The target is the cellobiose-specific IIA component of a bacterial PTS system.

Target sequence: MNYEEIIMELIVNSGNARSKAMEAIQAAKAGNILEARELHKKAGAELSKAHQAQTQLIQDEATGNPKTITLLLIHAQDHLMNAMTIRDLAEEFIDMYENLQLQNHKREEKK

Starting minibinder sequence: HLTKREKKIRKRLLEAAREVAENAESPDIREAARRLIKVIEENPGMTADELAHQTLVIFAVITDDIEINEELSRVLRRLFKIFRIR

The predicted pose of the binder on its target:
């Protein structure tokens, strides 16, 4: 995989992961906790693809073939880091909405 | 000075860019494709590696304005597949 292709894979897979993580949050907000968990898992799978592209750059550097750092690479890394952060937060939101759902169930049982 | 392979890449890239400029649902993706067409047509000596870089730059810049979605992902993967031909 050449340098431009690695940057393209970082951007695309990170963007897909972020999109799936945001969809997971919306599913949890709508009360669809099982769907939210599946979308969160899919976001993790997209992040794994982005990490494979990053690992290629790290392996090249470790074997004496470092790439020039460009703003385009930094832009791609920003997409990856944002997607990781959103995926991690999505798990917390899913947990929160699941707990709210349980609290509402407890109130309905008292009624 | 371009190789047979590089001339084939240029032809296929131009064809794909024209299709994207005509058919993409996103106006930003259509405009990016038109910019790529202009780069190809105005730079007849540009190598395959230089074209790959320009393709990436043009489409990466629009990610500041639009979220990366399935359409953009599909377009980018299609365009980069062209650079792998023999």
């Amino acid at each position: 995989m050449n340098y431009e292709e690695i940057i393209m894979e970082l951007i695309v897979n990170s963007g897909n992961a972020r999109s799936k993580a945001m969809e997971a949050i919306q599913a949890a907000k709508a009360g669809n906790i099982l769907e939210a968990r599946e979308l969160h898992k899919k976001a993790g799978a997209e992040l794994s693809k982005a990490h494979q592209a990053q690992t290629q750059l790290i392996q090249d550097e470790a074997t004496g073939n470092p790439k020039t750092i460009t703003l385009l690479l930094i832009h791609a890394q920003d997409h990856l880091m944002n997607a990781m952060t959103i995926r991690d937060l999505a798990e917390e939101f899913i947990d929160m909405y699941e707990n709210l759902q349980l609290q509402n169930h407890k109130r309905e049982e008292k009624k | 000075h371009l190789t047979k392979r590089e001339k084939k890449i240029r032809k296929r890239l131009l064809e794909a860019a024209r299709e994207v400029a005509e058919n993409a649902e996103s106006p930003d993706i259509r405009e990016a494709a038109r910019r790529l067409i202009k780069v190809i047509e105005e730079n007849p000596g540009m190598t395959a590696d230089e074209l790959a870089h320009q393709t990436l730059v043009i489409f990466a810049v629009i990610t500041d304005d639009i979220e990366i979605n399935e359409e953009l992902s599909r377009v980018l993967r299609r365009l980069f597949k062209i650079f792998r031909i023999r």

All structures and outcomes described here are predictions from a structural model, plausible but not verified by measurement.

Step 1 changes R to K at position 84, in the binder's fourth helix. Predicted binding holds steady. Both side chains form a salt bridge with target E5, which suggests that either positive group serves here. The starting design remains the parent, the best design so far and the base for the next step.

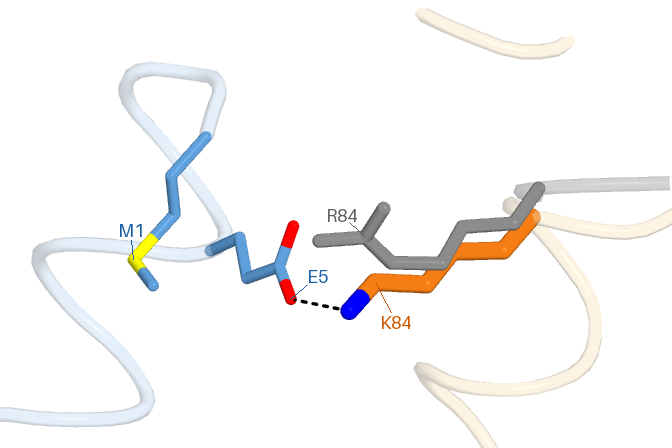
R to K at position 84 near target M1 and E5, with the old side chain in gray, the new one in orange and target residues in blue. Each close-up shows one of several predicted models, with close polar atoms joined by dashes; a bond that most other predictions lack is treated as absent in the text.

Step 2 changes V to P at position 61, I to Y at 66 and S to G at 73. This variant is predicted to bind more tightly and becomes the parent. Loop position 61 has no stable contact with either residue. In helix 4, Y66 rests against target R18 and H79 and hydrogen bonds to H79, where I66 made no lasting contact. G73 gives up a hydrogen bond to target N16 and only grazes V12.

Nearby, binder T63 gains contact with target I11, while binder D64 and N69 gain hydrogen bonds to target H79 and the G15 backbone, respectively. Binder E67 loses its salt bridge to target R18, and binder I68 leaves target I11 and G15. The aromatic ring and hydroxyl of Y66 plausibly help, but the three effects cannot be separated.

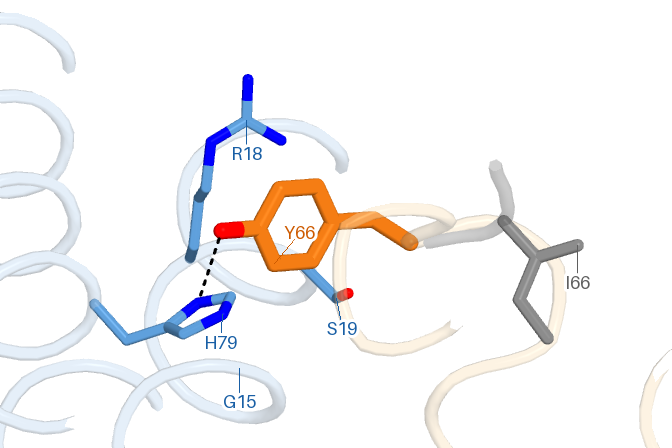
I to Y at position 66 near target G15, R18, S19 and H79, with the old binder superimposed on the new pose.

Step 3 introduces F to N at position 80, in helix 4, and is a large setback for predicted binding. F80 lies against target E4, E5 and M8, whereas the variant has no reliable placement on the target. A small amide probably cannot replace the ring's broad contact with methionine and the glutamates' carbon chains. The parent is kept.

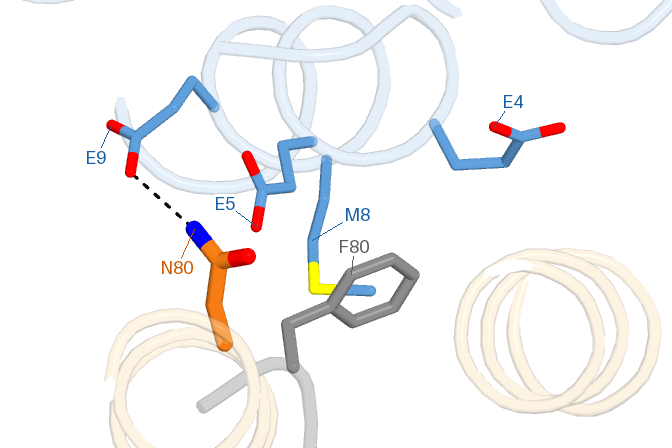
F to N at position 80, with target E4, E5, M8 and E9.

Step 4 changes L to R at position 56, Y to Q at 66 and G to V at 73. These mutations leave a far weaker binder in the model, with no dependable bound arrangement, and are dropped. In the parent, L56 in helix 3 sits against target E4, I7 and M8. Arginine may bring charge into a largely nonpolar patch, although the lost ring at 66 or added bulk at 73 could also contribute.

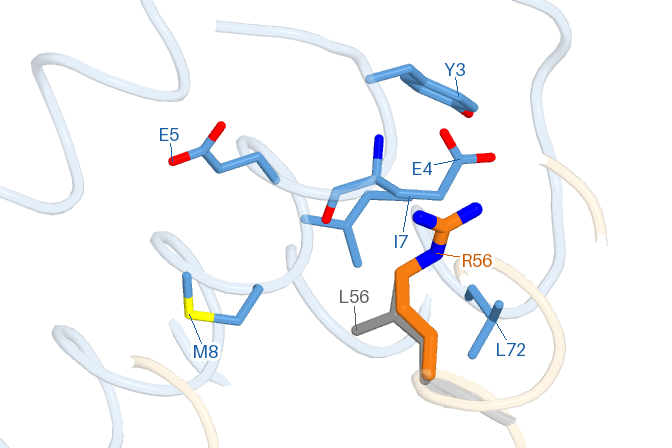
L to R at position 56, overlaid on the parent's pose, with target Y3, E4, E5, I7, M8 and L72.

Step 5 changes L to W at position 76, in helix 4. In silico, this should leave affinity about the same. Tryptophan keeps leucine's contacts with target M8 and V12 and adds I11. Binder A52 loses contact with target E4, and binder N69 moves its backbone hydrogen bond from target G15 to V12. The site seems to accept a larger hydrophobic group without rewarding it, and L76 stays.

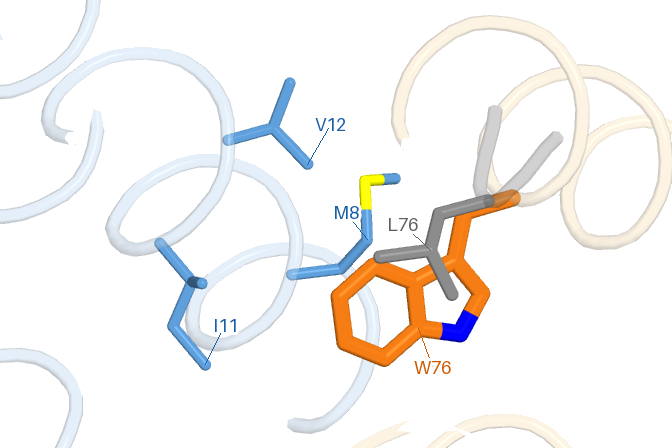
L to W at position 76, with target M8, I11 and V12.

Step 6 combines L to T at position 56, L to D at 76 and R to Q at 84. The combination is predicted to hurt binding severely, and the variant cannot be placed with confidence. It replaces the leucines covering target I7, M8 and V12 with smaller, more polar residues and removes the charge paired with target E5. Any of these could be responsible, and none is retained.

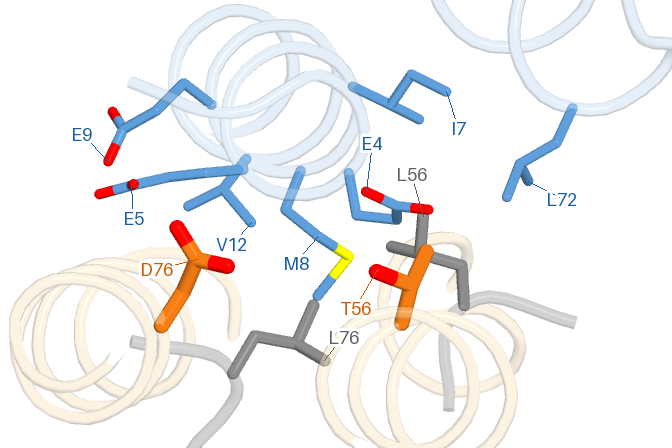
L to T at position 56 and L to D at 76, with target E4, E5, I7, M8, E9, V12 and L72.

Step 7 changes N to D at position 69, in helix 4. Predicted binding improves. N69 hydrogen bonds to target N16 and the G15 backbone, whereas D69 still lies against G15 but forms a salt bridge with target R18. Binder T63 gains a backbone hydrogen bond to R18, and binder Y66 reaches target M22. Binder D64 loses its bond to target H79, and binder L76 its contact with M8. Pairing a carboxylate with the arginine appears to outweigh these losses, and the variant becomes the parent.

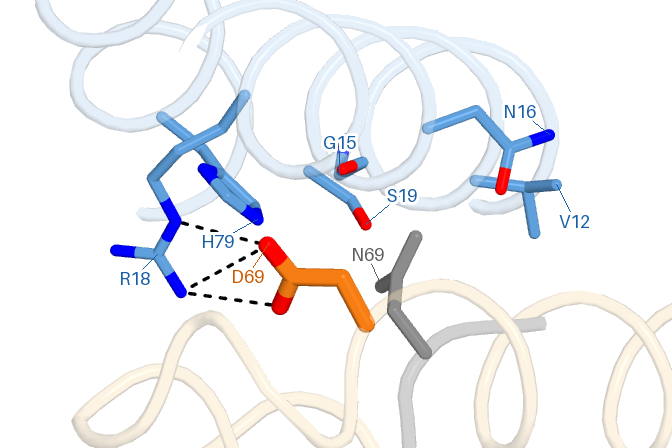
N to D at position 69, with target V12, G15, N16, R18, S19 and H79.

Step 8 changes A to S at position 32, in helix 2, along with E to K at 67 and I to K at 68, in helix 4. The variant is predicted to bind more tightly than the parent and replaces it. None of these positions holds a stable target contact before or after, so the contacts do not explain the gain.

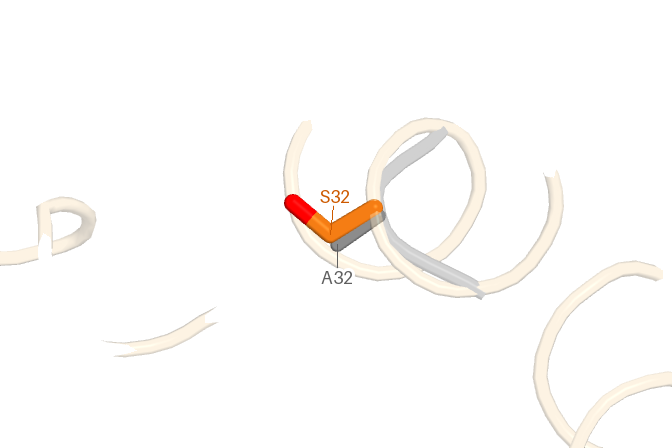
A to S at position 32, with no target residue close enough to show.

Step 9 introduces R to Q at position 35, L to F at 79 and F to L at 83. Together they are neutral for predicted binding. Position 35 in helix 2 and positions 79 and 83 in helix 4 make no persistent target contact in either design, which fits the result. The parent is unchanged.

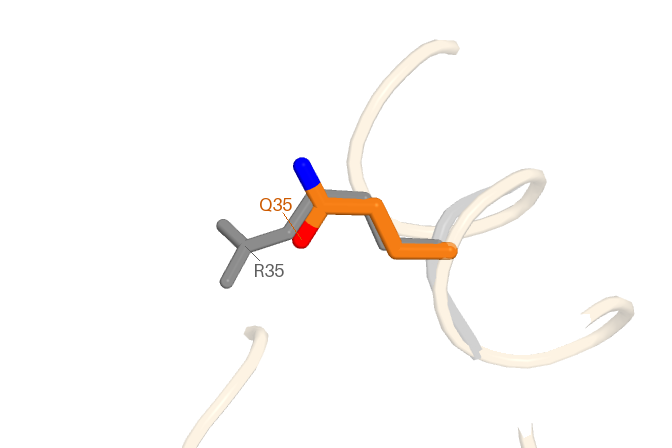
R to Q at position 35, with no target residue within drawing range.

Step 10 changes D to N at position 69, R to H at 77 and R to K at 84. The result is a much weaker predicted binder, and it is discarded. N69 trades the salt bridge with target R18 for a hydrogen bond to the G15 backbone. In helix 4, R77 forms a salt bridge with target E9, touches V12 and hydrogen bonds to N13, whereas H77 touches M8 and hydrogen bonds to E9. Binder T63 and E70 also lose packing against target H75 and S19, respectively. K84 still pairs with target E5 and was neutral alone, so the lost charge pairs at 69 and 77 are the likelier causes.

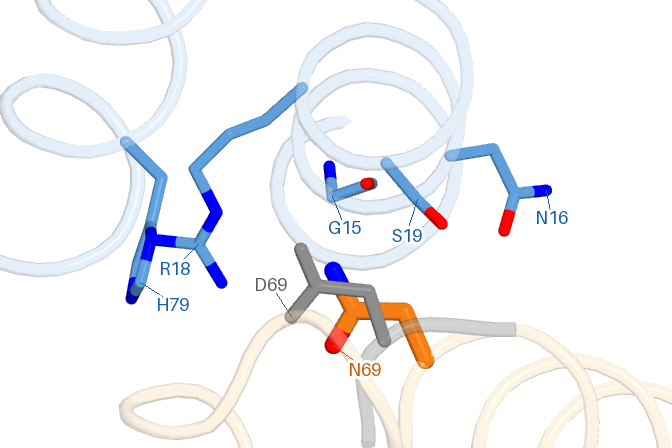
D to N at position 69, with target G15, N16, R18, S19 and H79.

Step 11 changes F to D at position 80. In silico, this should lower affinity. D80 keeps contact with target M8 but loses E4 and E5, although binder H53 gains a hydrogen bond to E4. As in step 3, losing the ring's surface probably matters, and F80 stays. The contacts do not explain why aspartate, beside acidic target residues, costs less than asparagine.

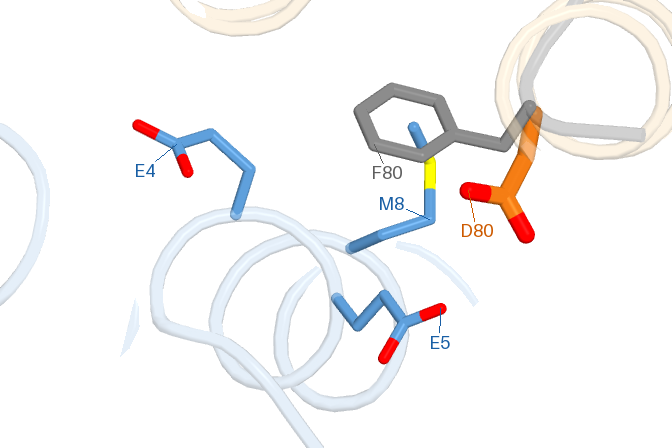
F to D at position 80, with target E4, E5 and M8.

Step 12 combines A to S at position 60, Y to M at 66 and L to R at 76. The set appears to damage predicted binding badly, leaving no credible pose, and is rejected. In the parent, the backbone of A60 in helix 3 hydrogen bonds to target H75, Y66 covers target R18 and M22, and L76 meets target V12. A charge facing that valine is a plausible cause, though it is not tested alone.

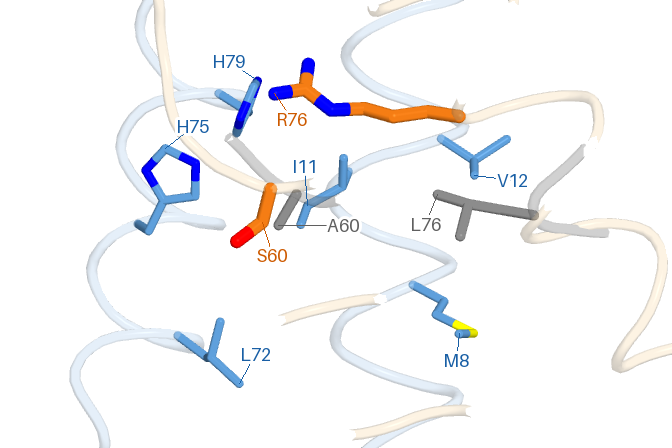
A to S at position 60 and L to R at 76, with target M8, I11, V12, L72, H75 and H79.

Step 13 changes Y to I at position 66, D to N at 69 and G to S at 73, restoring the starting residues there. Predicted binding deteriorates sharply. I66 still touches target R18 and M22 and adds S19, while S73 only brushes V12 and N16. N69 hydrogen bonds to target G15 and N16 but loses the R18 salt bridge, and binder E70 loses its salt bridge to target K20. Binder T63 gains hydrogen bonds to target H75 and H79, yet the added bonds apparently cannot replace the charge pairs. The parent stands.

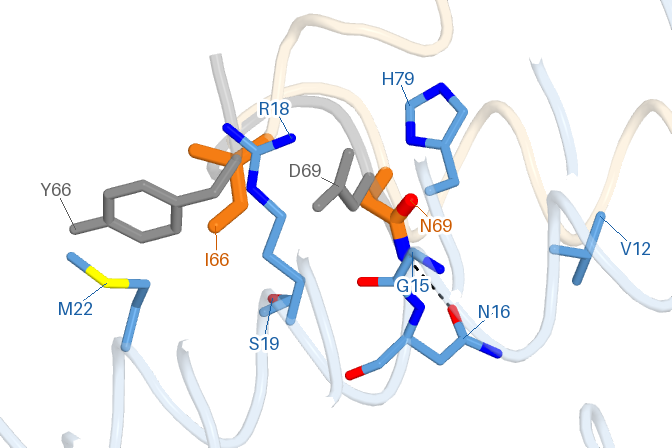
D to N at position 69 and Y to I at 66, with target V12, G15, N16, R18, S19, M22 and H79.

Step 14 changes L to Y at position 56, Y to F at 66 and G to P at 73. The variant is predicted to bind far less tightly, lacks a trustworthy pose and is set aside. Tyrosine may crowd the space L56 occupies against target E4, I7, M8 and L72, and proline may disrupt helix 4. The effect of removing the hydroxyl at 66 cannot be separated from these.

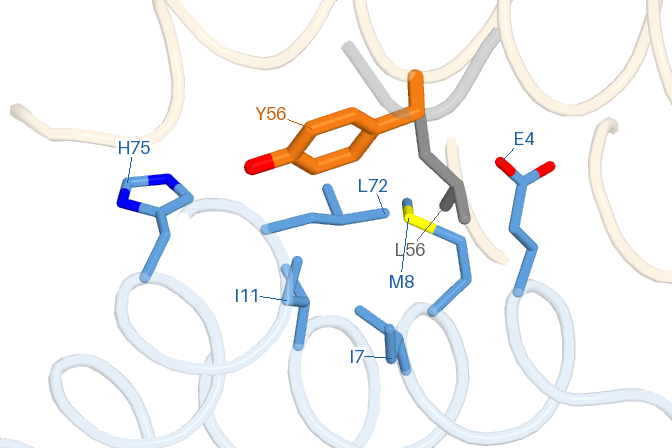
L to Y at position 56, with target E4, I7, M8, I11, L72 and H75.

Step 15 introduces R to Q at position 35 alone, a neutral change for predicted binding. Neither side chain engages the target, so the charge here seems dispensable. The parent keeps R35.

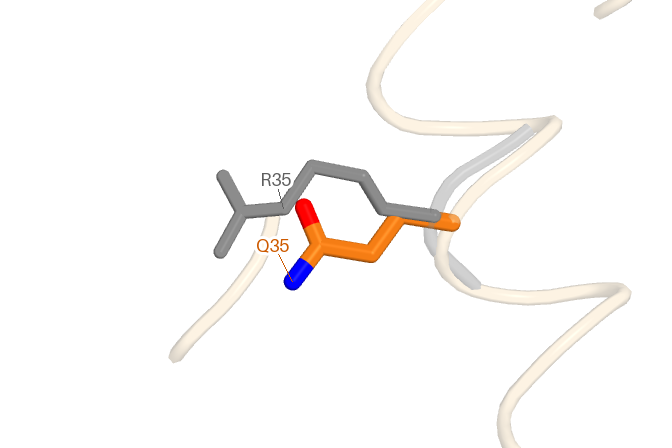
R to Q at position 35, with no target residue near enough to draw.

Step 16 changes L to Y at position 76, F to Y at 80 and R to I at 84. These mutations leave the binder far weaker in the model and are not kept. Y76 extends from target V12 to M8 and I11, and Y80 retains the ring's contacts while adding a hydrogen bond to target N2. However, I84 loses the salt bridge with target E5, and binder A52 and H53 lose contact with E4. The missing charge may contribute, as may the added hydroxyls near a nonpolar surface.

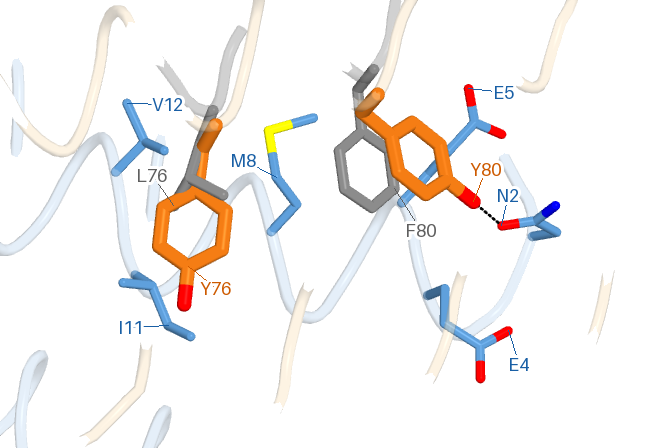
F to Y at position 80 and L to Y at 76, with target N2, E4, E5, M8, I11 and V12.

Step 17 changes F to L at position 83 alone. In silico, this should not alter affinity appreciably. Neither residue makes lasting contact with the target, consistent with step 9, and the parent is retained.

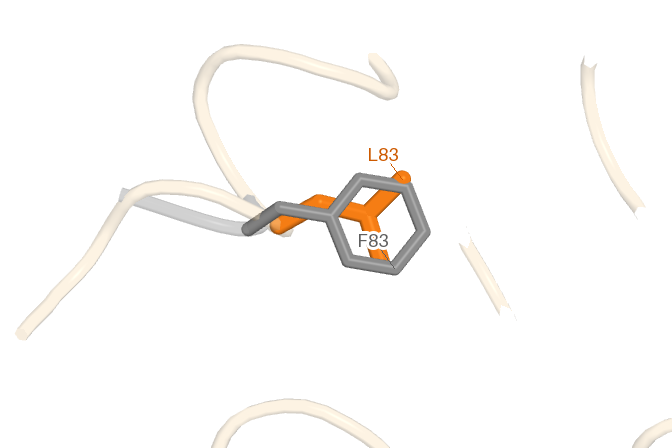
F to L at position 83, with no target residue close enough to draw.

Step 18 combines E to N at position 70, L to N at 76 and R to L at 77, all in helix 4. The combination is expected to hurt binding greatly, and no reliable pose emerges. In the parent, E70 hydrogen bonds to target S19 and pairs with K20, despite the like charge of nearby target E23. The mutations remove that charge pair, the one between R77 and target E9, and the nonpolar side chain facing target V12. Their separate costs are unknown, and the parent stays.

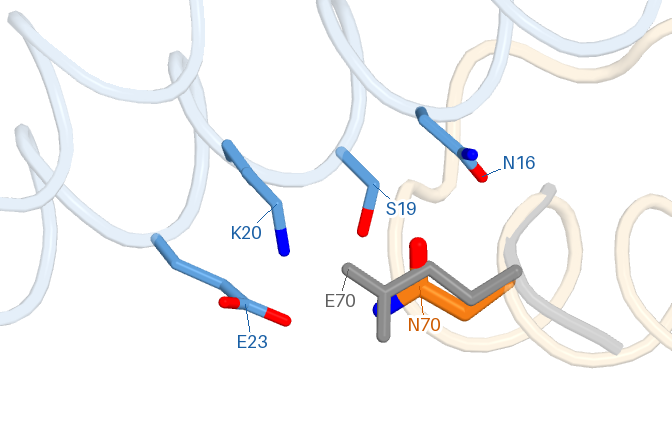
E to N at position 70, overlaid on the parent's pose, with target N16, S19, K20 and E23.

The best design overall comes from step 8 and is predicted to bind far better than the start, with a confidently modelled interface. It carries P61, Y66 and G73 from step 2, D69 from step 7, and S32, K67 and K68 from step 8.

Final sequence: HLTKREKKIRKRLLEAAREVAENAESPDIRESARRLIKVIEENPGMTADELAHQTLVIFAPITDDYKKDEELGRVLRRLFKIFRIR

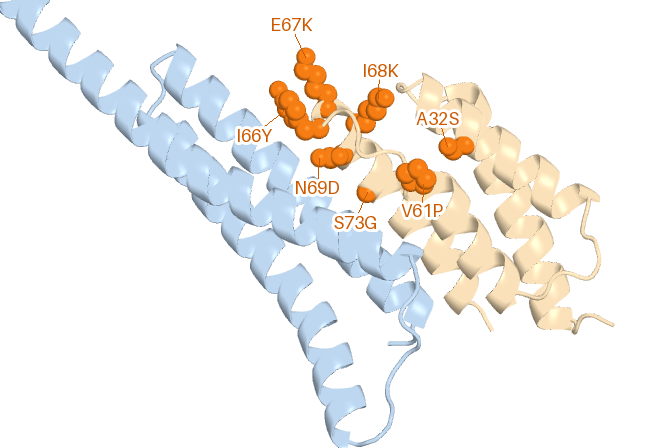
The final complex, with the target in pale blue, the binder in pale orange and side chains that differ from the start as orange spheres.

For this target, the predictions favor a hydrophobic core supported by complementary charges. Binder L56, L76 and F80 cover target I7, M8, V12 and L72, with W also tolerated at 76. Binder D69 pairs with target R18, E70 with K20, R77 with E9, and R or K at 84 with E5. Binder Y66 lies against target R18 and M22, while binder A60 and T63 engage target H75. Single mutations best support an aromatic ring at 80 and an acid at 69, whereas the preferences at 56, 66, 70 and 77 rest on combined changes. The predictions disfavor small polar or charged residues in the core and the loss of these salt bridges, even when new hydrogen bonds or packing contacts appear in their place.